# Mutating a nanobody against a T5 Orf172 domain protein

The target was a bacteriophage T5 Orf172 DNA-binding domain-containing protein from the Terrabacteria group, and the binder was a 116-residue nanobody. All structures and effects on binding were computed, with nothing measured by experiment.

Target sequence: MDASKLKGWNYIVYVLVKNNFESNKFSLAEIYEFEPYFKMVYPDNYHIKDKIRQTLQKLRDHDLLKFFGQGEYQLLEEREYEIKEEKCSEEVVYLLTNESIPGWVKIGRSNSVSRRLKELYNTSVPLPFILEDKIVVDNKENSFMLEKSIHSIIDTINPSVRKNTEAKRREFFKLTVDQGKMIFQLVTRITRVNVYSDMSLFN

Starting nanobody: EVQLVESGGGLVQAGGSLGLSCSASGLSLLASDTGWYRQAPGKQREFVARIFGKRNTNYADTVKGRFTISRDNAKNTVYLQMNSLKPEDTAVYYCSSLKGLTEQYWGQGTLVTVSS

Predicted complex (target, then binder):
Amino acid sequence: MDASKLKGWNYIVYVLVKNNFESNKFSLAEIYEFEPYFKMVYPDNYHIKDKIRQTLQKLRDHDLLKFFGQGEYQLLEEREYEIKEEKCSEEVVYLLTNESIPGWVKIGRSNSVSRRLKELYNTSVPLPFILEDKIVVDNKENSFMLEKSIHSIIDTINPSVRKNTEAKRREFFKLTVDQGKMIFQLVTRITRVNVYSDMSLFN
Amino acid sequence: EVQLVESGGGLVQAGGSLGLSCSASGLSLLASDTGWYRQAPGKQREFVARIFGKRNTNYADTVKGRFTISRDNAKNTVYLQMNSLKPEDTAVYYCSSLKGLTEQYWGQGTLVTVSS
Repeated sequence: MDASKLKGWNYIVYVLVKNNFESNKFSLAEIYEFEPYFKMVYPDNYHIKDKIRQTLQKLRDHDLLKFFGQGEYQLLEEREYEIKEEKCSEEVVYLLTNESIPGWVKIGRSNSVSRRLKELYNTSVPLPFILEDKIVVDNKENSFMLEKSIHSIIDTINPSVRKNTEAKRREFFKLTVDQGKMIFQLVTRITRVNVYSDMSLFN
Repeated sequence: EVQLVESGGGLVQAGGSLGLSCSASGLSLLASDTGWYRQAPGKQREFVARIFGKRNTNYADTVKGRFTISRDNAKNTVYLQMNSLKPEDTAVYYCSSLKGLTEQYWGQGTLVTVSS
């Protein structure tokens, strides 16, 4: 199965394995070390480890993963032989709120967040949008992976509310700001794209 | 209970090399953002290096090219190889790791003294 066709949990776990294990080899115990980040996004899910393990089995069944027994796995080498990353102007994946639209967040991409905020503040909204969080990227491949990871996570939370609605076409999602921030935190850990382009381990 | 334990500090002459290690228990260094900080007497603690994800590393400009951070996932241990040491590198070196979004942990530190 082509990895580009993965969705939901399959995509989330695939991206985690692809970006976090240097040799493409890992143990079940090692991938379970990521559970705390998932717990922040899925606080009422007490079976996250089981879901991860089930998803690894699905990836194996799709020939994206090889199982060696005793909880040892290998991501099957893909293509990464000589891909020149397409350089781009700085892009920002943003999380916005608007006090006049409570209970919704806007998640999108722009090469200029300030210009985008001005564009979004028009006669159709009584209050301006507020930037709540952002992830800065410098190439199109990471920008695409990041957006798809975010959408895949949202689909696992509430697929029926979001899908096939006009809100999806306008990049609106029925999430709290805290849920949006937790999703941004999870996605930075599974994609390993830097958040805020600084050294965030510090006080 | 989370513990970070640094080792490998000591006295070394300028131009020399020293390797530090940080062993973790109760915390996955693979799933965390883990790095090294240092604090010289009377100075503010400063960032040295961090490692995250597959092979992503960041270094402070003052150590870039001289220091190398690495991780052994099987041993849950992060290393800092310090080469071409200078007297300005004298400090207590701390291992630090961020578990989840908000839980930052620190080791007790290991002293590195670089004599001229």

Numbering runs sequentially along each chain, not by an antibody scheme. In the starting model, CDR1 lay against target Phe21, Glu33, Phe34 and Tyr37, while its Asp33 formed salt bridges with target Arg189 and Arg192. In CDR2, Lys54 hydrogen-bonded to the target backbone at Lys18 and Asn19, and Arg55 paired with target Glu22. Framework residues Tyr37 and Phe47 met the target's tail around Met199 and Phe202. CDR3 placed Leu98 against target Leu201 and Leu101 against target Met40.

Each design was made from the baseline, the best design up to that point, and compared with it.

## 1. S28N

Ser28 in CDR1 rested against target Glu33 and hydrogen-bonded to it. As I read the prediction, S28N was a loss for binding, and it was set aside. The variant could not be placed reliably on the target. Possibly the longer amide could not reproduce the serine's short-range bond.

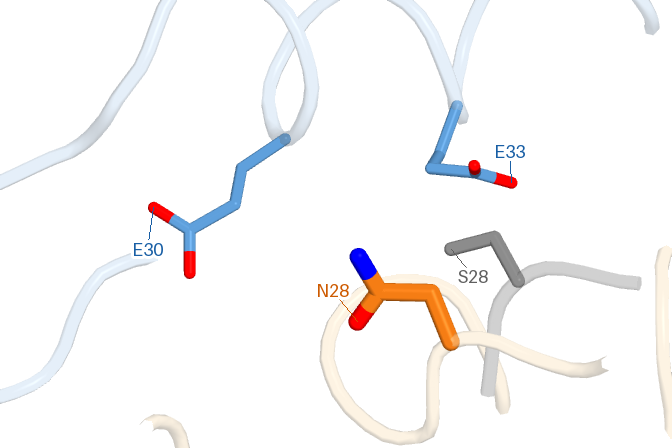
S28N beside target Glu30 and Glu33, with the old side chain in gray, the new one in orange and target residues in blue. Dashes in these pictures mark polar contacts in a single prediction; only those that persist from model to model count as bonds in the text.

## 2. L30M/R55Q

Leu30 in CDR1 lay against target Phe21 and Phe34, and Arg55 in CDR2 formed a salt bridge with target Glu22. The L30M/R55Q variant was one to drop, predicted to bind worse. No dependable binding mode emerged. Removing the charge opposite Glu22 was a plausible cost, but neither mutation was tried alone.

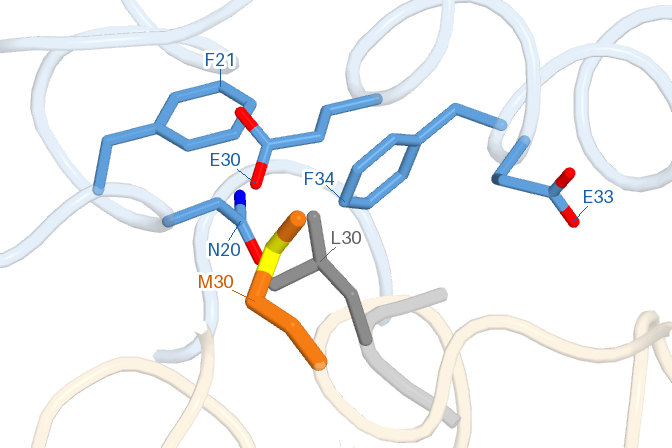
L30M with target Phe21, Glu30, Glu33 and Phe34.

## 3. S32V

Ser32 in CDR1 only grazed target Tyr37 and Arg192. If tested, S32V would be expected to come out level with the baseline, so serine stayed. Valine brushed the same residues, apparently adding little. Elsewhere, binder Ser28 lost its hydrogen bond to target Glu33, and binder Asn58 left target Met199.

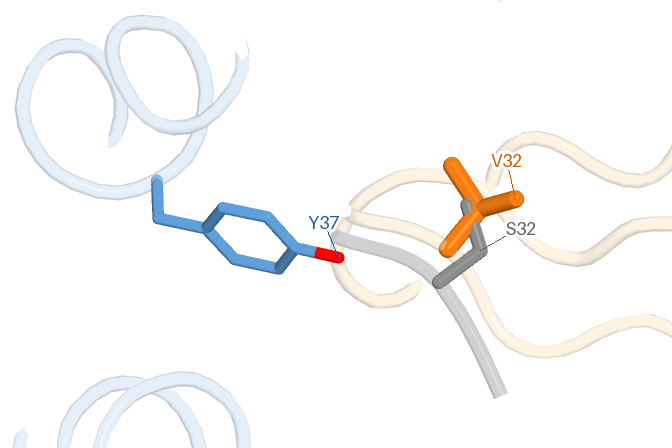
S32V next to target Tyr37.

## 4. G53D/R55L

In CDR2, Gly53 sat at the edge of contact with target Asn19, Asn20 and Arg192, while Arg55 paired with target Glu22. In the modelled baseline, G53D/R55L seemed unfavorable to binding and was discarded. Its placement was uncertain. Crowding at position 53, removal of the salt bridge, or both could have been responsible.

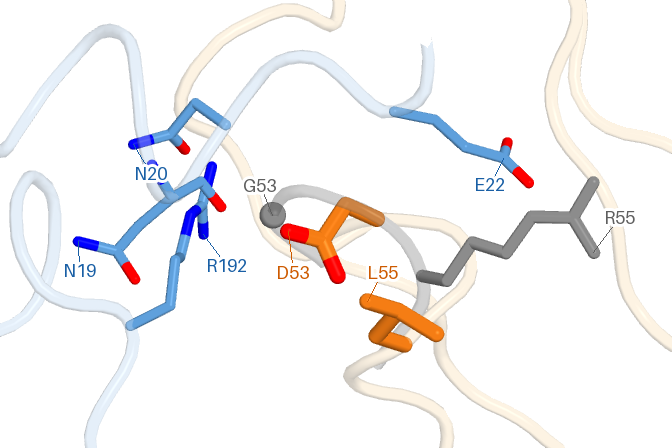
G53D/R55L laid onto the baseline's pose, with target Asn19, Asn20, Glu22 and Arg192.

## 5. L101F

Leu101 in CDR3 nestled against target Met40, Met182 and Gln185. I flagged L101F as probably indistinguishable from the baseline in predicted binding, and leucine remained. The ring kept Met40 and Gln185 and exchanged Met182 for target Tyr37, while binder Asn58 lost touch with target Met199. This looked like an even trade of hydrophobic contacts.

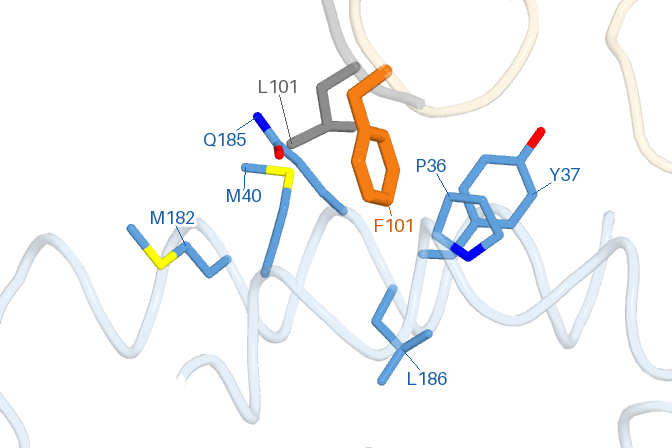
L101F among target Tyr37, Met40, Met182 and Gln185.

## 6. G53R

Binder Gly53 made only glancing contact with target Asn19, Asn20 and Arg192. To my eye, G53R was a predicted loss for binding, and it was not kept. The model found no convincing placement. Arginine may have been too large for the gap, or the loop may have needed glycine's backbone freedom. Either would also fit the aspartate design.

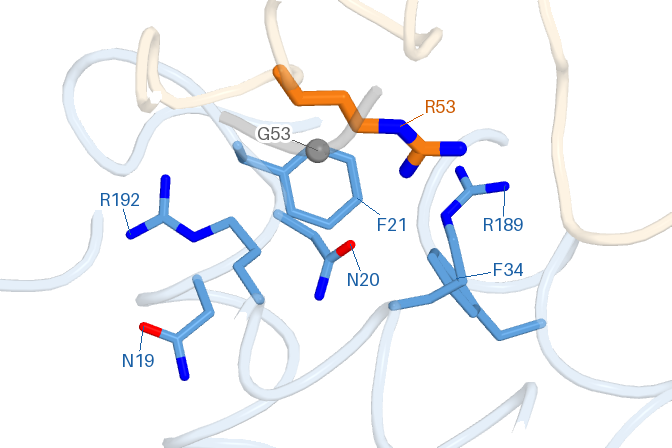
G53R near target Asn19, Asn20, Phe21 and Arg192.

## 7. G53R/L101F

This design changed both binder Gly53, near target Asn19 and Asn20, and binder Leu101, against target Met40, Met182 and Gln185. The G53R/L101F variant was a drop, computed to bind worse. Its contacts could not be assigned with confidence, but the single mutations pointed to Arg53 as the likely liability.

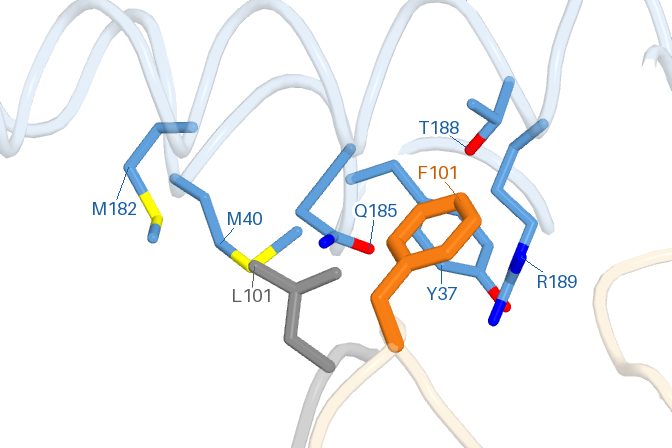
L101F in the double mutant, laid onto the baseline's pose, with target Tyr37, Met40, Met182 and Gln185.

## 8. K99Y

Lys99 in CDR3 had no consistent contact with the target. In a test, K99Y would be expected to finish ahead of the baseline, and it was carried forward. Tyrosine hydrogen-bonded to the backbone of target Glu33 and leaned on target Pro36 and Tyr37. It probably suited this helix by offering a flat packing surface tipped with a hydroxyl, at a position that had little to lose.

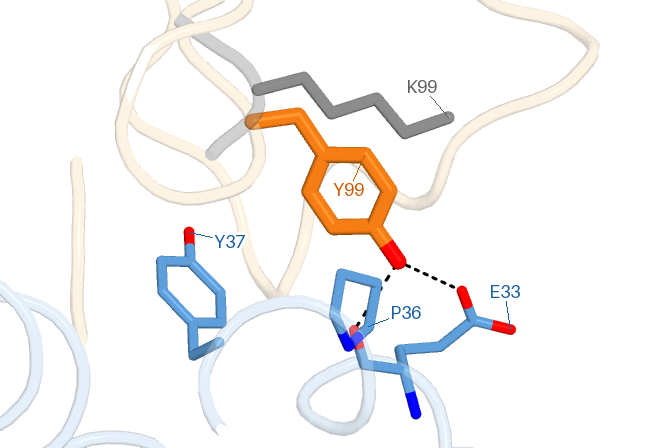
K99Y with target Glu33, Pro36 and Tyr37.

## 9. T34L/G100F

Thr34 in CDR1 scarcely reached target Phe202, and the backbone of Gly100 in CDR3 hydrogen-bonded to target Tyr37. Placed in the baseline, T34L/G100F appeared strongly unfavorable to predicted binding and was rejected. No reliable complex was obtained. Both mutations added bulk, which might have disturbed the loops or crowded the target helix.

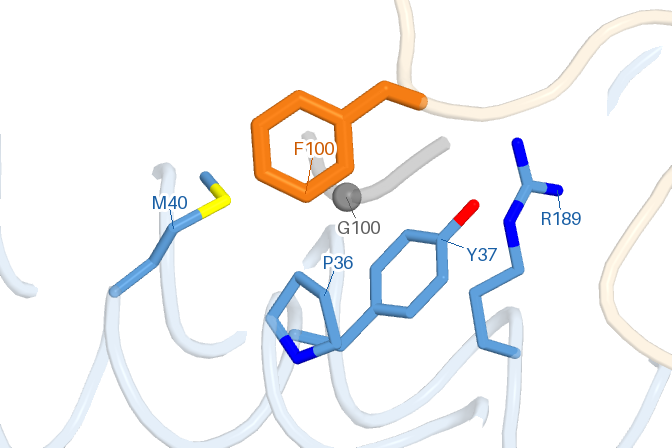
G100F with target Pro36, Tyr37, Met40 and Arg189.

## 10. S32I

Binder Ser32 lightly brushed target Tyr37 and Arg192. I flagged S32I as probably far looser than the baseline by the computed result, and it went no further. There was no trustworthy pose to inspect. Since valine had been tolerated, isoleucine may have exceeded a tight size limit, although valine was tried before K99Y was present.

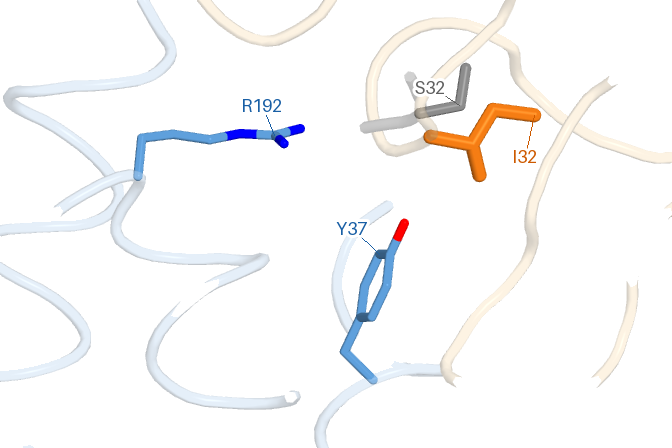
S32I beside target Tyr37 and Arg192.

## 11. G100A

Binder Gly100 held target Tyr37 through a backbone hydrogen bond. The way I saw it, G100A was a non-event for predicted binding, and the baseline stood. Alanine preserved that bond, suggesting room for a small side chain. The backbone of binder Leu30 gained a bond to target Arg192 and binder Gln104 met target Phe202, while binder Leu98 lost contact with target Arg189.

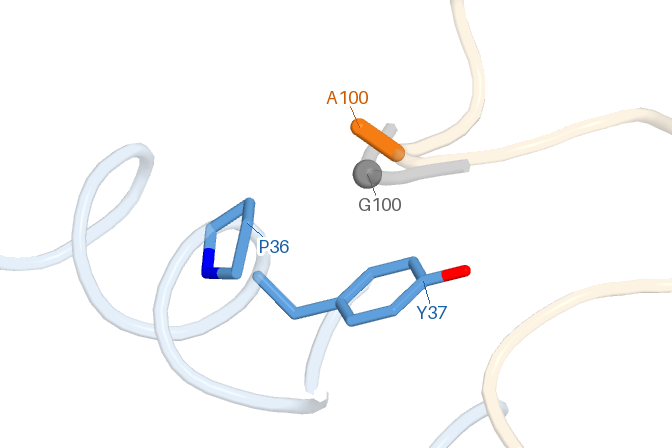
G100A next to target Pro36 and Tyr37.

## 12. A31S

Ala31 in CDR1 was tucked against target Glu33 and Phe34, its backbone bonded to target Tyr37. The A31S variant was dropped, with weaker predicted binding. Serine kept the Phe34 and Tyr37 contacts and replaced the packing against Glu33 with a hydrogen bond to that residue's backbone. The bond may not have repaid the cost of stripping water from a hydroxyl.

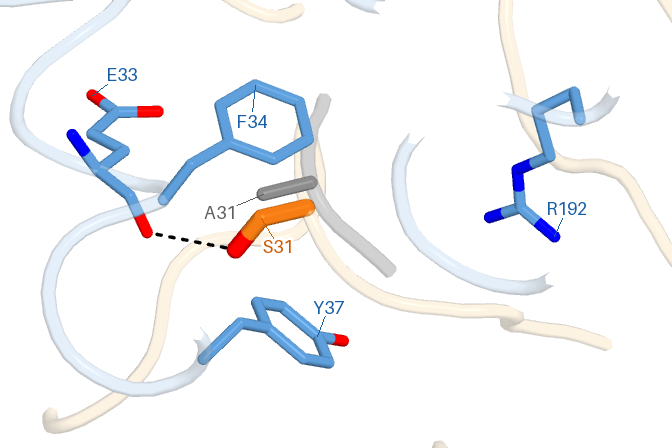
A31S with target Glu33, Phe34, Tyr37 and Arg192.

## 13. L30R/G100P

In this baseline, binder Leu30 touched target Phe21, Glu30 and Phe34, and the backbone of binder Gly100 bonded to target Tyr37. Were L30R/G100P tested, it would be predicted to come out ahead, and it became the new baseline.

Arg30 retained leucine's packing partners and added salt bridges to target Glu30 and Glu33. Pro100 lay against target Pro36, Tyr37 and Met40, and the backbones of Pro100 and binder Leu101 bonded to target Arg189. Arginine's long stem and charged tip plausibly matched an aromatic patch with an acidic rim, while proline may have stiffened CDR3. This design did not separate their contributions.

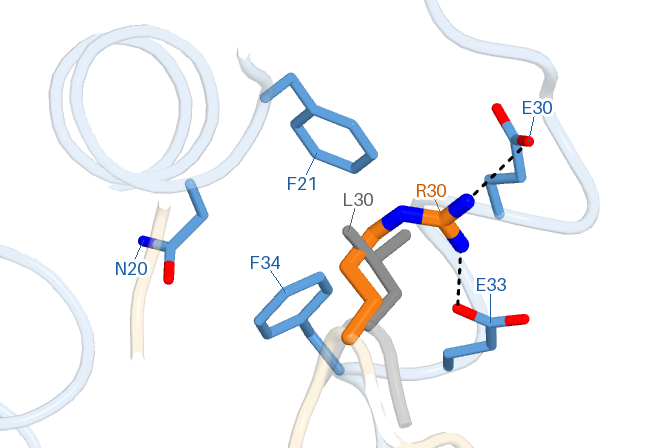
L30R with target Phe21, Glu30, Glu33 and Phe34.

## 14. R30S

Binder Arg30 covered target Phe21 and Phe34 and paired with target Glu30 and Glu33. In the model, R30S seemed unfavorable to binding, so arginine stayed. Serine only skimmed Phe34, and binder Ser28 lost its bond to Glu33, although binder Arg50 gained contact with target Met199. The position apparently needed reach, charge or both.

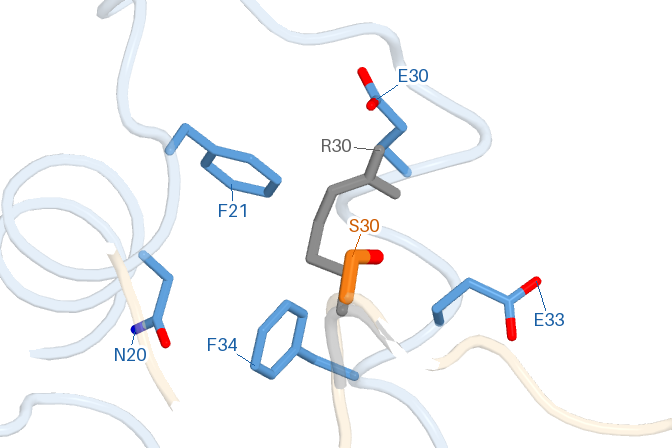
R30S near target Phe21, Glu30, Glu33 and Phe34.

## 15. G35L

Gly35, at the end of CDR1, made marginal contact with target Phe202. G35L was flagged as probably no different from the baseline in computed binding and was not adopted. Leucine did pack against Phe202, and the contacts did not explain why this brought no benefit.

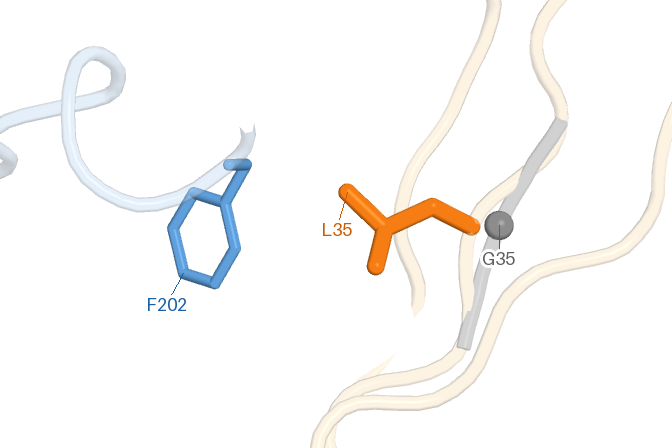
G35L beside target Phe202.

## 16. S96P

Ser96, at the base of CDR3, hardly met target Phe202. As I saw it, S96P was a predicted gain for binding, and it joined the baseline. Proline pressed against target Leu201 and Phe202. The binder's framework Tyr37 gained packing with Leu201 and a hydrogen bond to its backbone, and the backbone of binder Ser32 bonded to target Arg192.

Binder Arg50 lost contact with target Phe202, as did binder Tyr99 with target Tyr37. The compact, nonpolar ring probably seated the hydrophobic tail well enough to outweigh those losses.

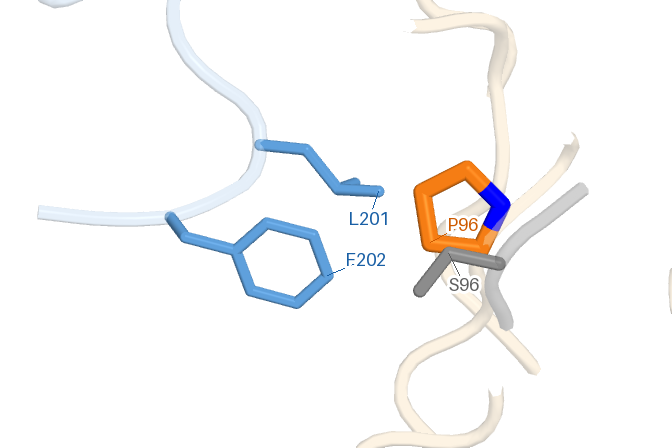
S96P with target Leu201 and Phe202.

## 17. D33E/P100F

Binder Asp33 formed salt bridges with target Arg189 and Arg192 and lay against Arg189 and Leu201. Binder Pro100 touched target Pro36, Tyr37 and Met40, its backbone bonded to Tyr37 and Arg189. The D33E/P100F variant was a clear drop, predicted to bind far worse.

The new glutamate kept the salt bridges but lost the packing, and phenylalanine retained only Pro36 and Met40. Binder Leu98 left target Phe202, and binder Leu101 lost its contact with target Met40 and its bond to target Arg189. This suggested that CDR3 had been unseated, though neither mutation could be blamed alone.

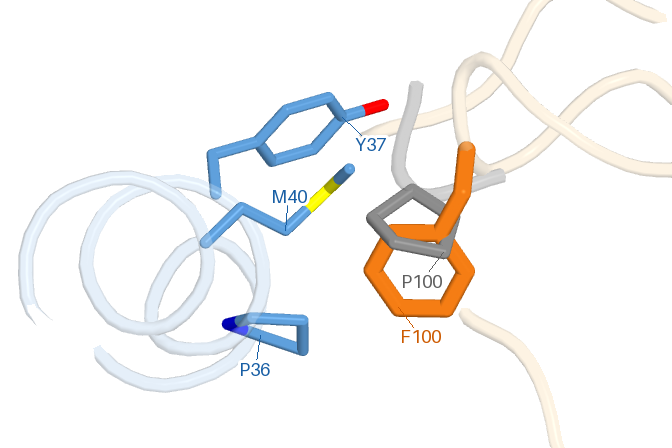
P100F with target Pro36, Tyr37 and Met40.

## The resulting design

The best design carried L30R/S96P/K99Y/G100P. It was predicted to bind far better than the starting nanobody, with moderate confidence in the modelled interface.

Final sequence: EVQLVESGGGLVQAGGSLGLSCSASGLSLRASDTGWYRQAPGKQREFVARIFGKRNTNYADTVKGRFTISRDNAKNTVYLQMNSLKPEDTAVYYCPSLYPLTEQYWGQGTLVTVSS

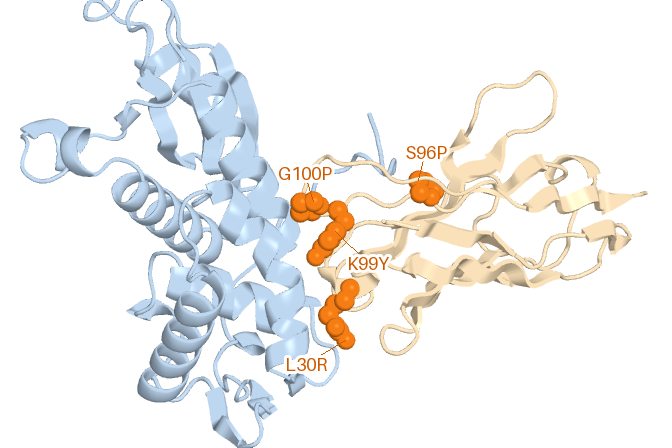
The whole final complex, with the target in pale blue, the binder in pale orange and side chains that differ from the start as orange spheres.

## What this target wants from a binder

Around target Phe21, Glu30, Glu33 and Phe34, the predictions favored a long, positive side chain at binder position 30, flanked by Ser28 and a small, nonpolar Ala31. Along the same helix, they favored Tyr99 and a compact Pro100 against target Pro36, Tyr37 and Met40, with leucine or phenylalanine acceptable at binder position 101. The target's Leu201 and Phe202 were best accommodated by binder Pro96 together with Leu98 and framework aromatics, including Tyr37.

The favored designs also retained binder Asp33 opposite target Arg189 and Arg192, and binder Arg55 opposite target Glu22, although both were changed only alongside other mutations.

The predictions argued against replacing binder Gly53 with a charged residue, against isoleucine at position 32 and, from paired mutations only, against phenylalanine at position 100. An extra contact was not always enough. The favored mutations added packing or complementary charge while preserving most of the surrounding interface.